User: How can a nanobody grip a site that mixes greasy side chains with charged and polar ones across helices and loops? The target is the probable Fe(2+)-trafficking protein.

Target sequence: MSRTIFCTFLQREAEGQDFQLYPGELGKRIYNEISKEAWAQWQHKQTMLINEKKLNMMNAEHRKLLEQEMVNFLFEGKEVHIEGYTPEDKK

Starting nanobody: QWQLVESGGGLVQAGGSLRLSCTASGFTIRYFDVGWYRQTAGNEREWVAFIFSEGTILYADSVKGRFTISRDNAKNTVYLQMNSLKPEDTAVYYCAAILSGGLLTSWGQGTPVTVSS

This is the structural model for those sequences.
């Protein structure tokens, strides 16, 4: 039996992920708040975005924009434009 | 096919050192975020060291100062230098290559490390 969490994306209890895949604070938040079901929905959405927007996964800017889109999708954040991205983080 | 192969595990005395290697074939490792993870029987896999494609490095608190992750793009390989090993470092060590949001995650088969007291 895997862990049960309250999934922020689904707004209900659901099966949590088996371990923390992504490091750091973002990874902890995903592990604590995002269910397996929600993660699968993101993977489907990500596939659609890559195909629809003709993203090149060898392009570092495209990879960073997809990471921002993940955060927006899972946590109901603001829409992220693929081009013109301006990060507000502290690198 | 995409493959990661871990190597370098073995039996070592407490206080000793090992260097693990994670070699990619079928893809270019420099475009990926690469992590080392470890797992003991009956427990969750846990990340221990991570190197992002742009060069940022993170360590878990339990290994900070003892383990060093590095990347050799010419050899398509990521290394984990493990110094001052303790019995609690005993585990199967895995590497994973992760692309943007975890969509294209590839795992190796694992390399066992045993640290005797």
């Amino acid at each position: 039996m895997s862990r049960t969490i309250f999934c922020t994306f689904l707004q209900r209890e659901a099966e949590g992920q088996d371990f923390q895949l992504y490091p750091g604070e973002l990874g902890k938040r995903i592990y604590n708040e995002i269910s397996k079901e929600a993660w699968a929905q993101w993977q489907h959405k990500q596939t659609m975005l890559i195909n629809e927007k003709k993203l090149n996964m060898m392009n570092a800017e495209h990879r960073k924009l997809l990471e921002q889109e993940m955060v927006n999708f899972l946590f109901e954040g603001k829409e992220v434009h693929i081009e013109g991205y301006t990060p507000e983080d502290k690198k | 096919q995409w493959q990661l192969v871990e190597s370098g595990g073995g039996l070592v005395q407490a206080g000793g050192s090992l260097r693990l290697s994670c070699t990619a074939s079928g893809f270019t490792i420099r475009y990926f975020d690469v992590g080392w993870y470890r797992q003991t029987a009956g427990n969750e896999r846990e990340w221990v060291a991570f190197i992002f494609s742009e060069g940022t490095i993170l360590y878990a608190d339990s290994v900070k100062g003892r383990f060093t992750i590095s990347r050799d793009n010419a050899k398509n390989t990521v290394y984990l230098q493990m110094n001052s090993l303790k019995p609690e470092d005993t585990a199967v060590y895995y590497c994973a290559a992760i692309l943007s949001g975890g969509l294209l995650t590839s795992w190796g088969q694992g390399t066992p490390v045993t640290v005797s007291s």

Expert: It has to cover nonpolar surface while accommodating the polar groups nearby. All structures here are modelled, so every effect on binding is a prediction, not a measurement. Numbering runs sequentially along each chain rather than following an antibody scheme.

User: What does Y31L do in the binder's CDR1?

Expert: It is predicted to be harmless but no gain, so the start remains the running best. Tyrosine rests against target M58 and R63, while leucine keeps only M58, suggesting that the ring's contact with R63 adds little.

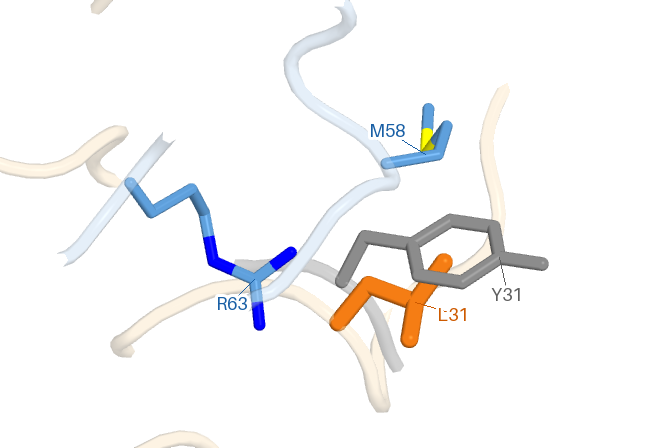
Y31L near target M58 and R63, with the old side chain gray, the new one orange and target residues blue. In every panel, a dashed line is a polar contact in that particular model; the discussion ignores those that don't recur across predictions.

User: And F50N in CDR2 with L103N in CDR3?

Expert: This variant is predicted to bind far worse. Binder F50 covers target P23, and L103 meets target Q43 and Q46. With both asparagines, the binder cannot be placed reliably. Lost nonpolar packing is a plausible cause, though neither edit is isolated.

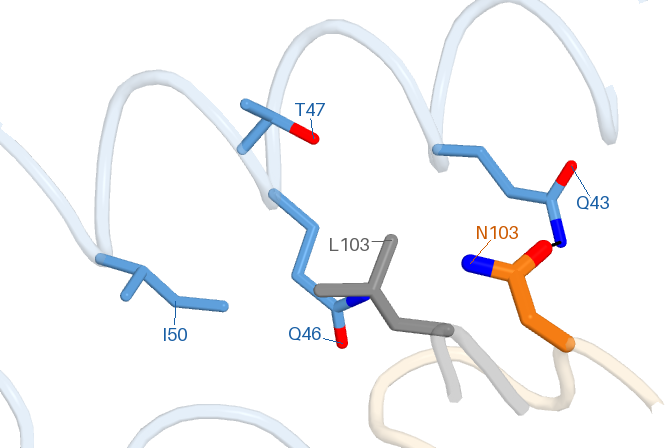
L103N with target Q43, Q46, T47 and I50.

User: What about S100I in CDR3?

Expert: It ties with the running best by the score. Isoleucine keeps serine's backbone hydrogen bond to target Q46 and contact with R63, adding Y22, L66, E67 and M70. The contacts don't explain why this brings no gain.

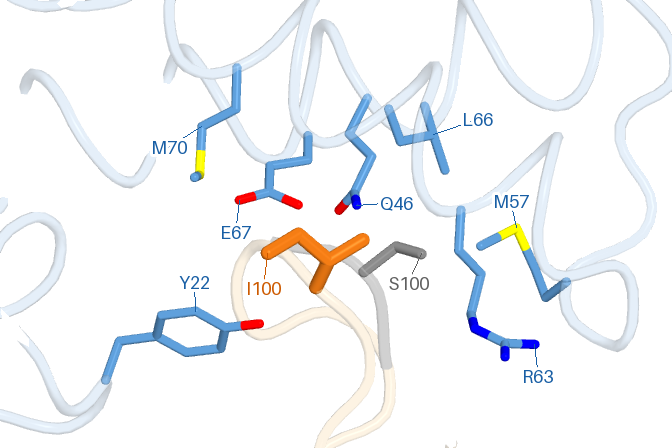
S100I among target Y22, Q46, R63, L66, E67 and M70.

User: F50W together with S100T?

Expert: The modelled interface holds level, and the pair is not kept. Tryptophan adds target Y22 to P23, and binder S53 gains a hydrogen bond to target R63. However, binder positions 100 and 103 lose target Q46, so gains and losses may cancel.

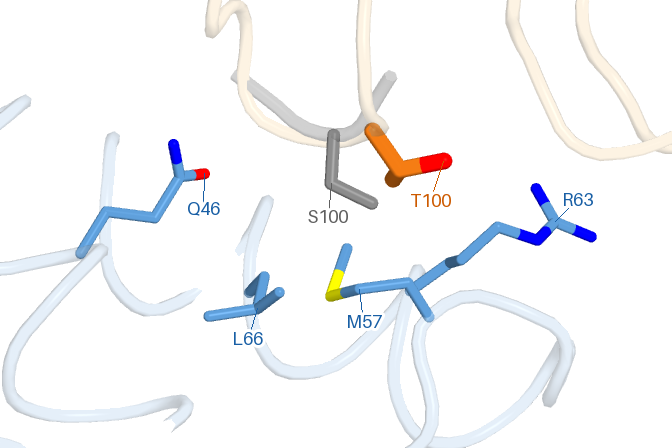
S100T with target Q46, M57, R63 and L66.

User: And S100T alone?

Expert: It is predicted to be helpful and becomes the running best. Threonine retains the backbone bond to target Q46 and adds E67 to its R63 contact, while binder S53 again bonds to target R63. F50W apparently offsets this benefit in the paired variant.

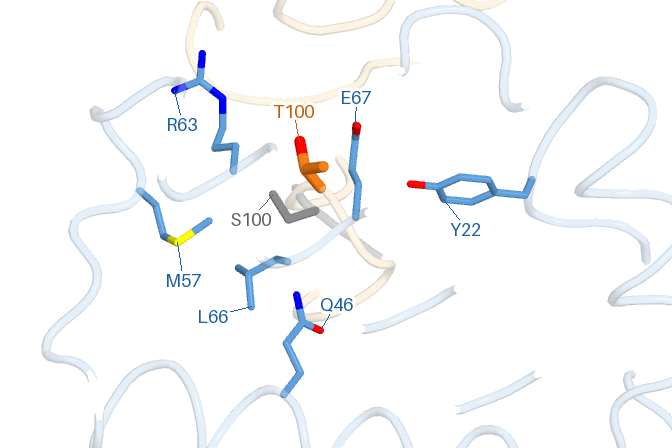
S100T with target Q46, R63 and E67.

User: How about D33F in CDR1 with T56H in CDR2?

Expert: Predicted binding is about the same, so neither is carried forward. Phenylalanine sits against target Y22, which aspartate only grazes, and histidine brushes target G84. Meanwhile, binder T100 switches its backbone bond from target Q46 to Y22, and binder G101 loses its own bond to that tyrosine.

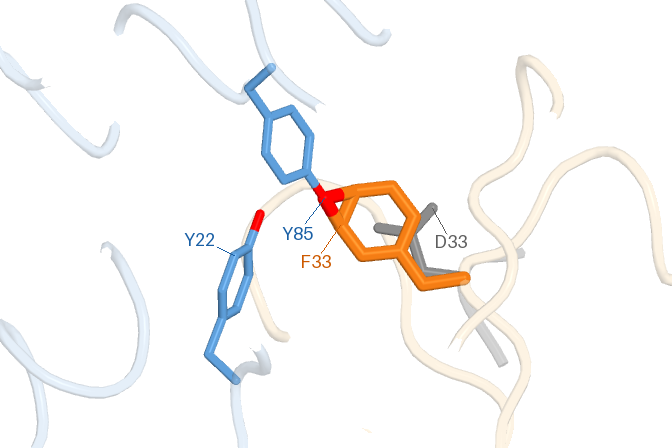
D33F beside target Y22 and Y85.

User: What does G101E do in CDR3?

Expert: The modelled interface deteriorates. Glycine's backbone bonds to target Y22 and W42. Glutamate bonds to Y22 and reaches target M70, but brings its negative charge close to target E67, where repulsion probably outweighs the added packing.

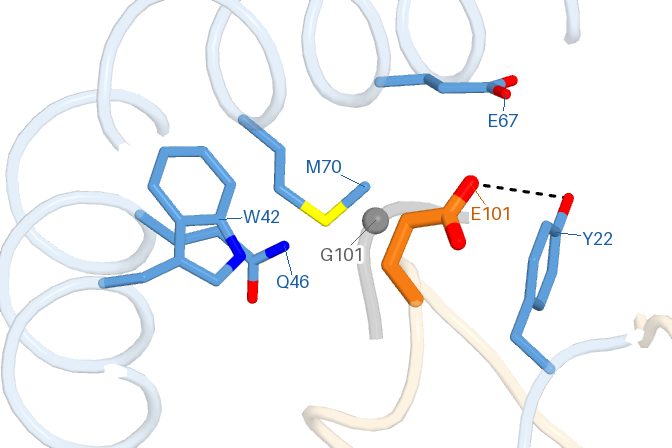
G101E near target Y22, W42, E67 and M70.

User: And G101F?

Expert: This variant is superior by the score and becomes the running best. Phenylalanine keeps the backbone bond to target Y22 and nestles among Y22, L26, I30, W39, E67 and M70. Its ring appears to fill a largely hydrophobic pocket that glycine leaves empty. Binder D33 and F50 also settle against target Y22.

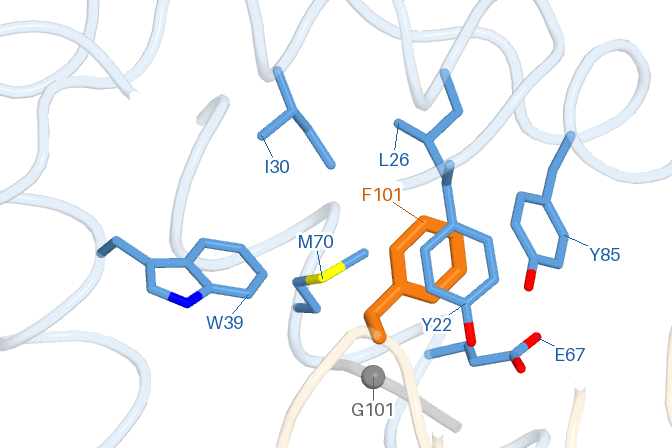
G101F among target Y22, L26, I30, W39, E67 and M70.

User: What about F52N in CDR2?

Expert: It is predicted to be very harmful. Phenylalanine covers target Y22 and P23, whereas asparagine makes no lasting contact, and binder F101 loses its backbone bond to Y22. The ring at 52 may therefore also support the neighboring interaction.

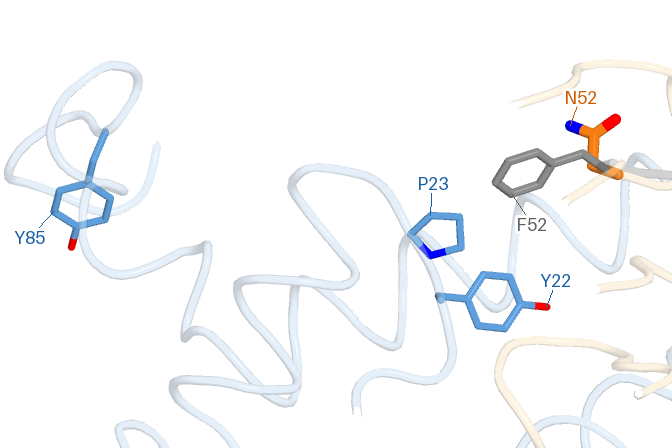
F52N beside target Y22, P23 and Y85.

User: I98L in CDR3?

Expert: The edit is predicted to be harmless, leaving the running best unchanged. Both isomers lie against target L21 and Y22, so either branching pattern seems acceptable, although binder L99 loses target M57.

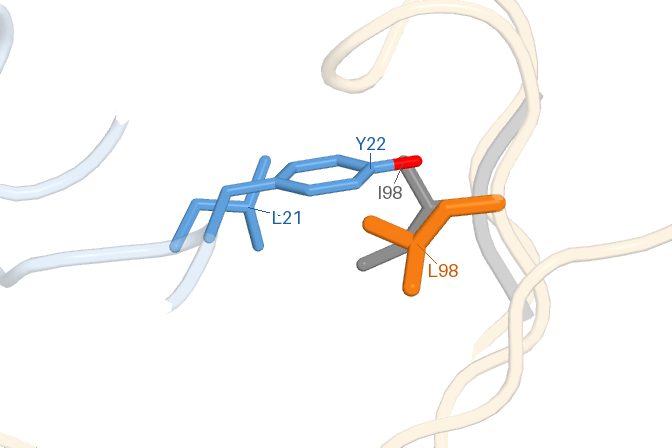
I98L with target L21 and Y22.

User: How does F50M with T100W fare?

Expert: It is inferior by the score. Methionine retains target Y22 and P23. Tryptophan keeps threonine's contacts with target M57 and L66, adding I50, N56, R63 and a backbone bond to Q46. Yet binder F101 loses its bond to target Y22. The bulk may shift CDR3, but either edit could be responsible.

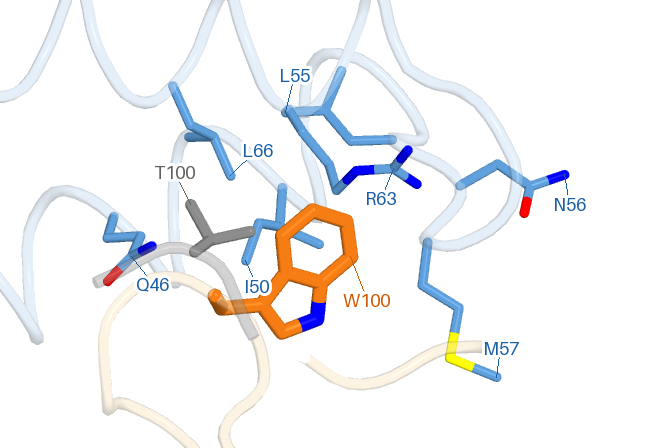
T100W among target Q46, I50, N56, M57, R63 and L66.

User: And F52Y?

Expert: The modelled interface is about as good, and phenylalanine stays. Tyrosine holds target Y22 while giving up P23. Compared with asparagine, this suggests that an aromatic ring against Y22 is what matters.

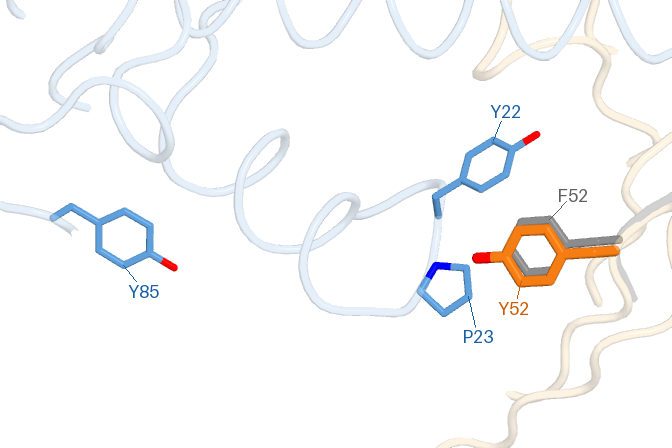
F52Y beside target Y22, P23 and Y85.

User: What does T100K do?

Expert: The variant is predicted to bind worse. Lysine gains a backbone bond to target Q46 but trades M57 and L66 for R63. Placing a positive side chain against that arginine is a likely cost.

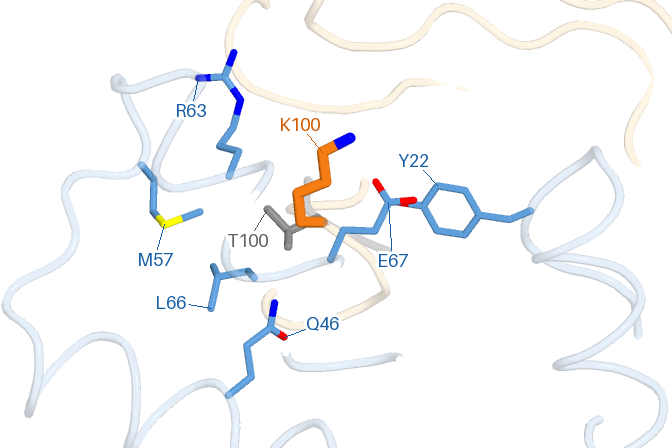
T100K near target Q46, M57, R63 and L66.

User: What about T28P with Y31E, both in CDR1?

Expert: The modelled interface improves, and both edits join the running best. Glutamate keeps tyrosine's contact with target M58 and adds a salt bridge and backbone hydrogen bond to R63. Proline grazes target M58, where threonine has no steady contact, and binder F32 now meets it too. Charge pairing is a plausible explanation, but the edits' shares are unresolved.

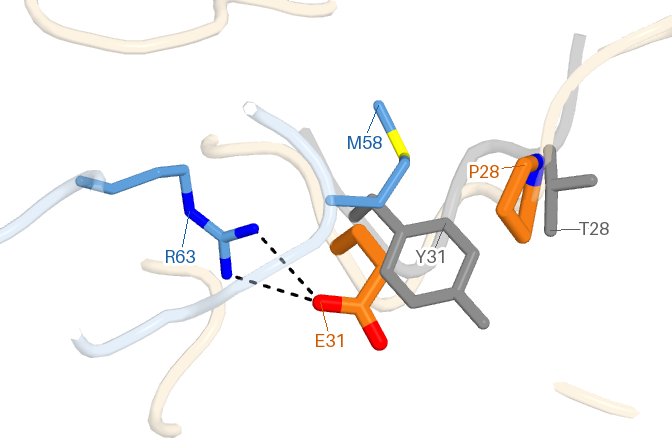
Y31E and T28P with target M58 and R63.

User: F101P with G102S in CDR3?

Expert: Together they are predicted to be harmful. Proline touches target L66, E67 and M70 but leaves Y22, L26 and I30, and it has no backbone NH to donate a hydrogen bond. Serine adds packing against target W39 and Q43 and a bond to Q46. That apparently cannot repay the losses, which include binder E31's salt bridge.

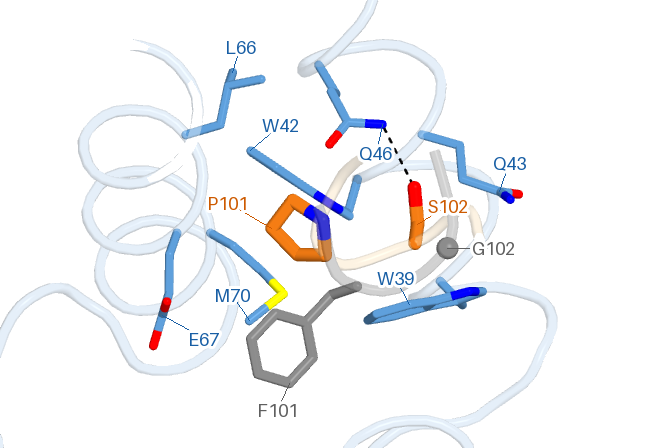
F101P and G102S with target W39, Q43, Q46, L66, E67 and M70.

User: And E31Y with F101I?

Expert: By the score, this is inferior to the running best. Tyrosine keeps target M58 but forfeits both bonds to R63. Isoleucine touches target Y22, W39 and M70 but misses L26, I30 and the backbone bond to Y22. Either loss could contribute.

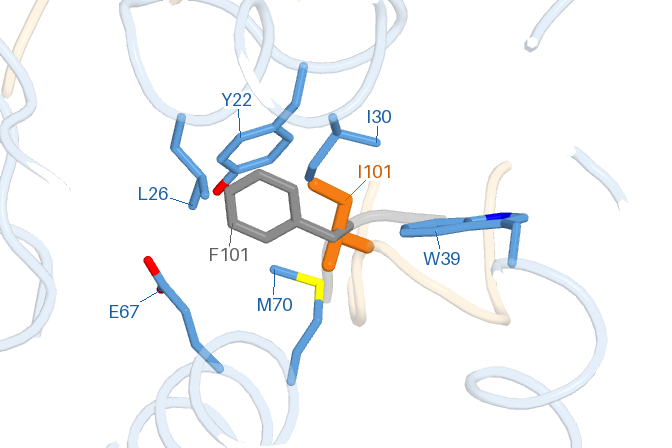
F101I among target Y22, L26, I30, W39 and M70.

User: What does S53R do in CDR2?

Expert: The modelled interface deteriorates sharply. Serine only skims target R63, while arginine presses a like charge against it, and binder E31 loses its backbone bond there. Repulsion and crowding are the probable causes.

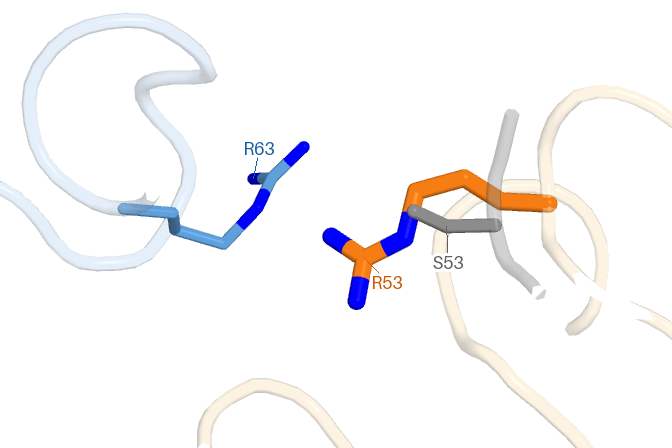
S53R beside target R63.

User: How about T100N with L103F?

Expert: This variant is predicted to bind better and becomes the running best. Asparagine exchanges target L66 for M57 and R63 and hydrogen-bonds to the R63 backbone. Phenylalanine meets target Q46, I50 and M57 just as leucine does, perhaps covering them more fully. Neither edit can take sole credit.

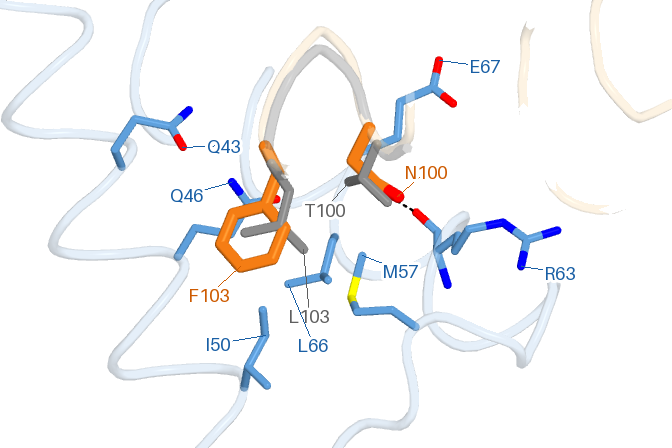
T100N and L103F with target Q46, I50, M57, R63 and L66.

User: And F101M?

Expert: It is predicted to be harmful, so phenylalanine stays. Methionine still reaches target Y22, L26, E67 and M70 but loses I30, W39 and the backbone bond to Y22. Binder N100 also shifts its bond from target R63 to Q46. A flexible chain seems to fill this pocket less well than a ring.

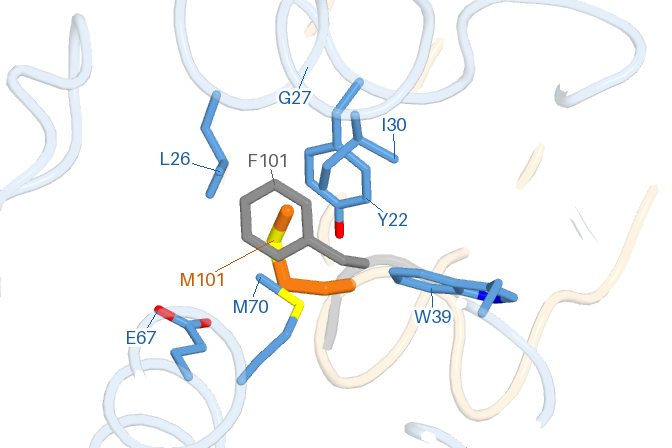
F101M among target Y22, L26, I30, W39, E67 and M70.

User: Which design is best overall?

Expert: The one carrying T28P, Y31E, S100N, G101F and L103F relative to the start. It is predicted to bind far better than the start, with a confidently modelled interface.

Its sequence: QWQLVESGGGLVQAGGSLRLSCTASGFPIREFDVGWYRQTAGNEREWVAFIFSEGTILYADSVKGRFTISRDNAKNTVYLQMNSLKPEDTAVYYCAAILNFGFLTSWGQGTPVTVSS

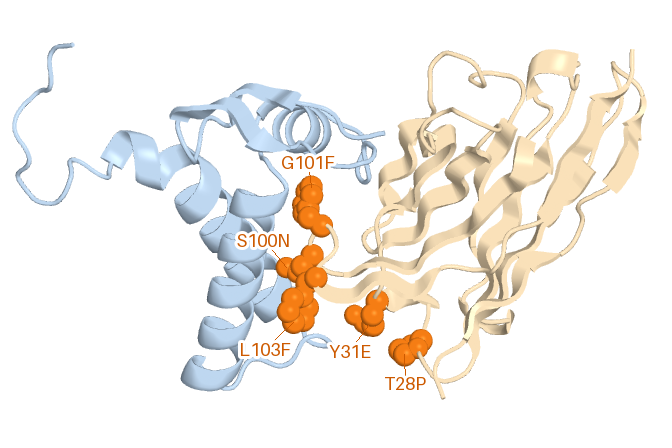
The whole final complex, with the target pale blue, the binder pale orange and side chains that differ from the start as orange spheres.

User: What does this target want from a binder?

Expert: The predictions favor phenylalanine at binder position 101, in the pocket lined by target Y22, L26, I30, W39 and M70, and an aromatic ring at 52 against target Y22. Around target M58 and R63, they favor glutamate at 31 paired with proline at 28. Position 100 does best with a modest, neutral polar side chain: threonine, or asparagine paired with phenylalanine at 103. Binder F50 covers target Y22 and P23, while framework Y37, W47 and W107 lie along the target's F19 to P23 loop, though no variant tests those three.

The predictions argue against positive charge at 53 or 100 near target R63, negative charge at 101 near target E67, and small polar replacements at 52, or at 50 and 103 together. Extra contacts alone are no guarantee, especially when binder F101 loses its backbone bond to target Y22.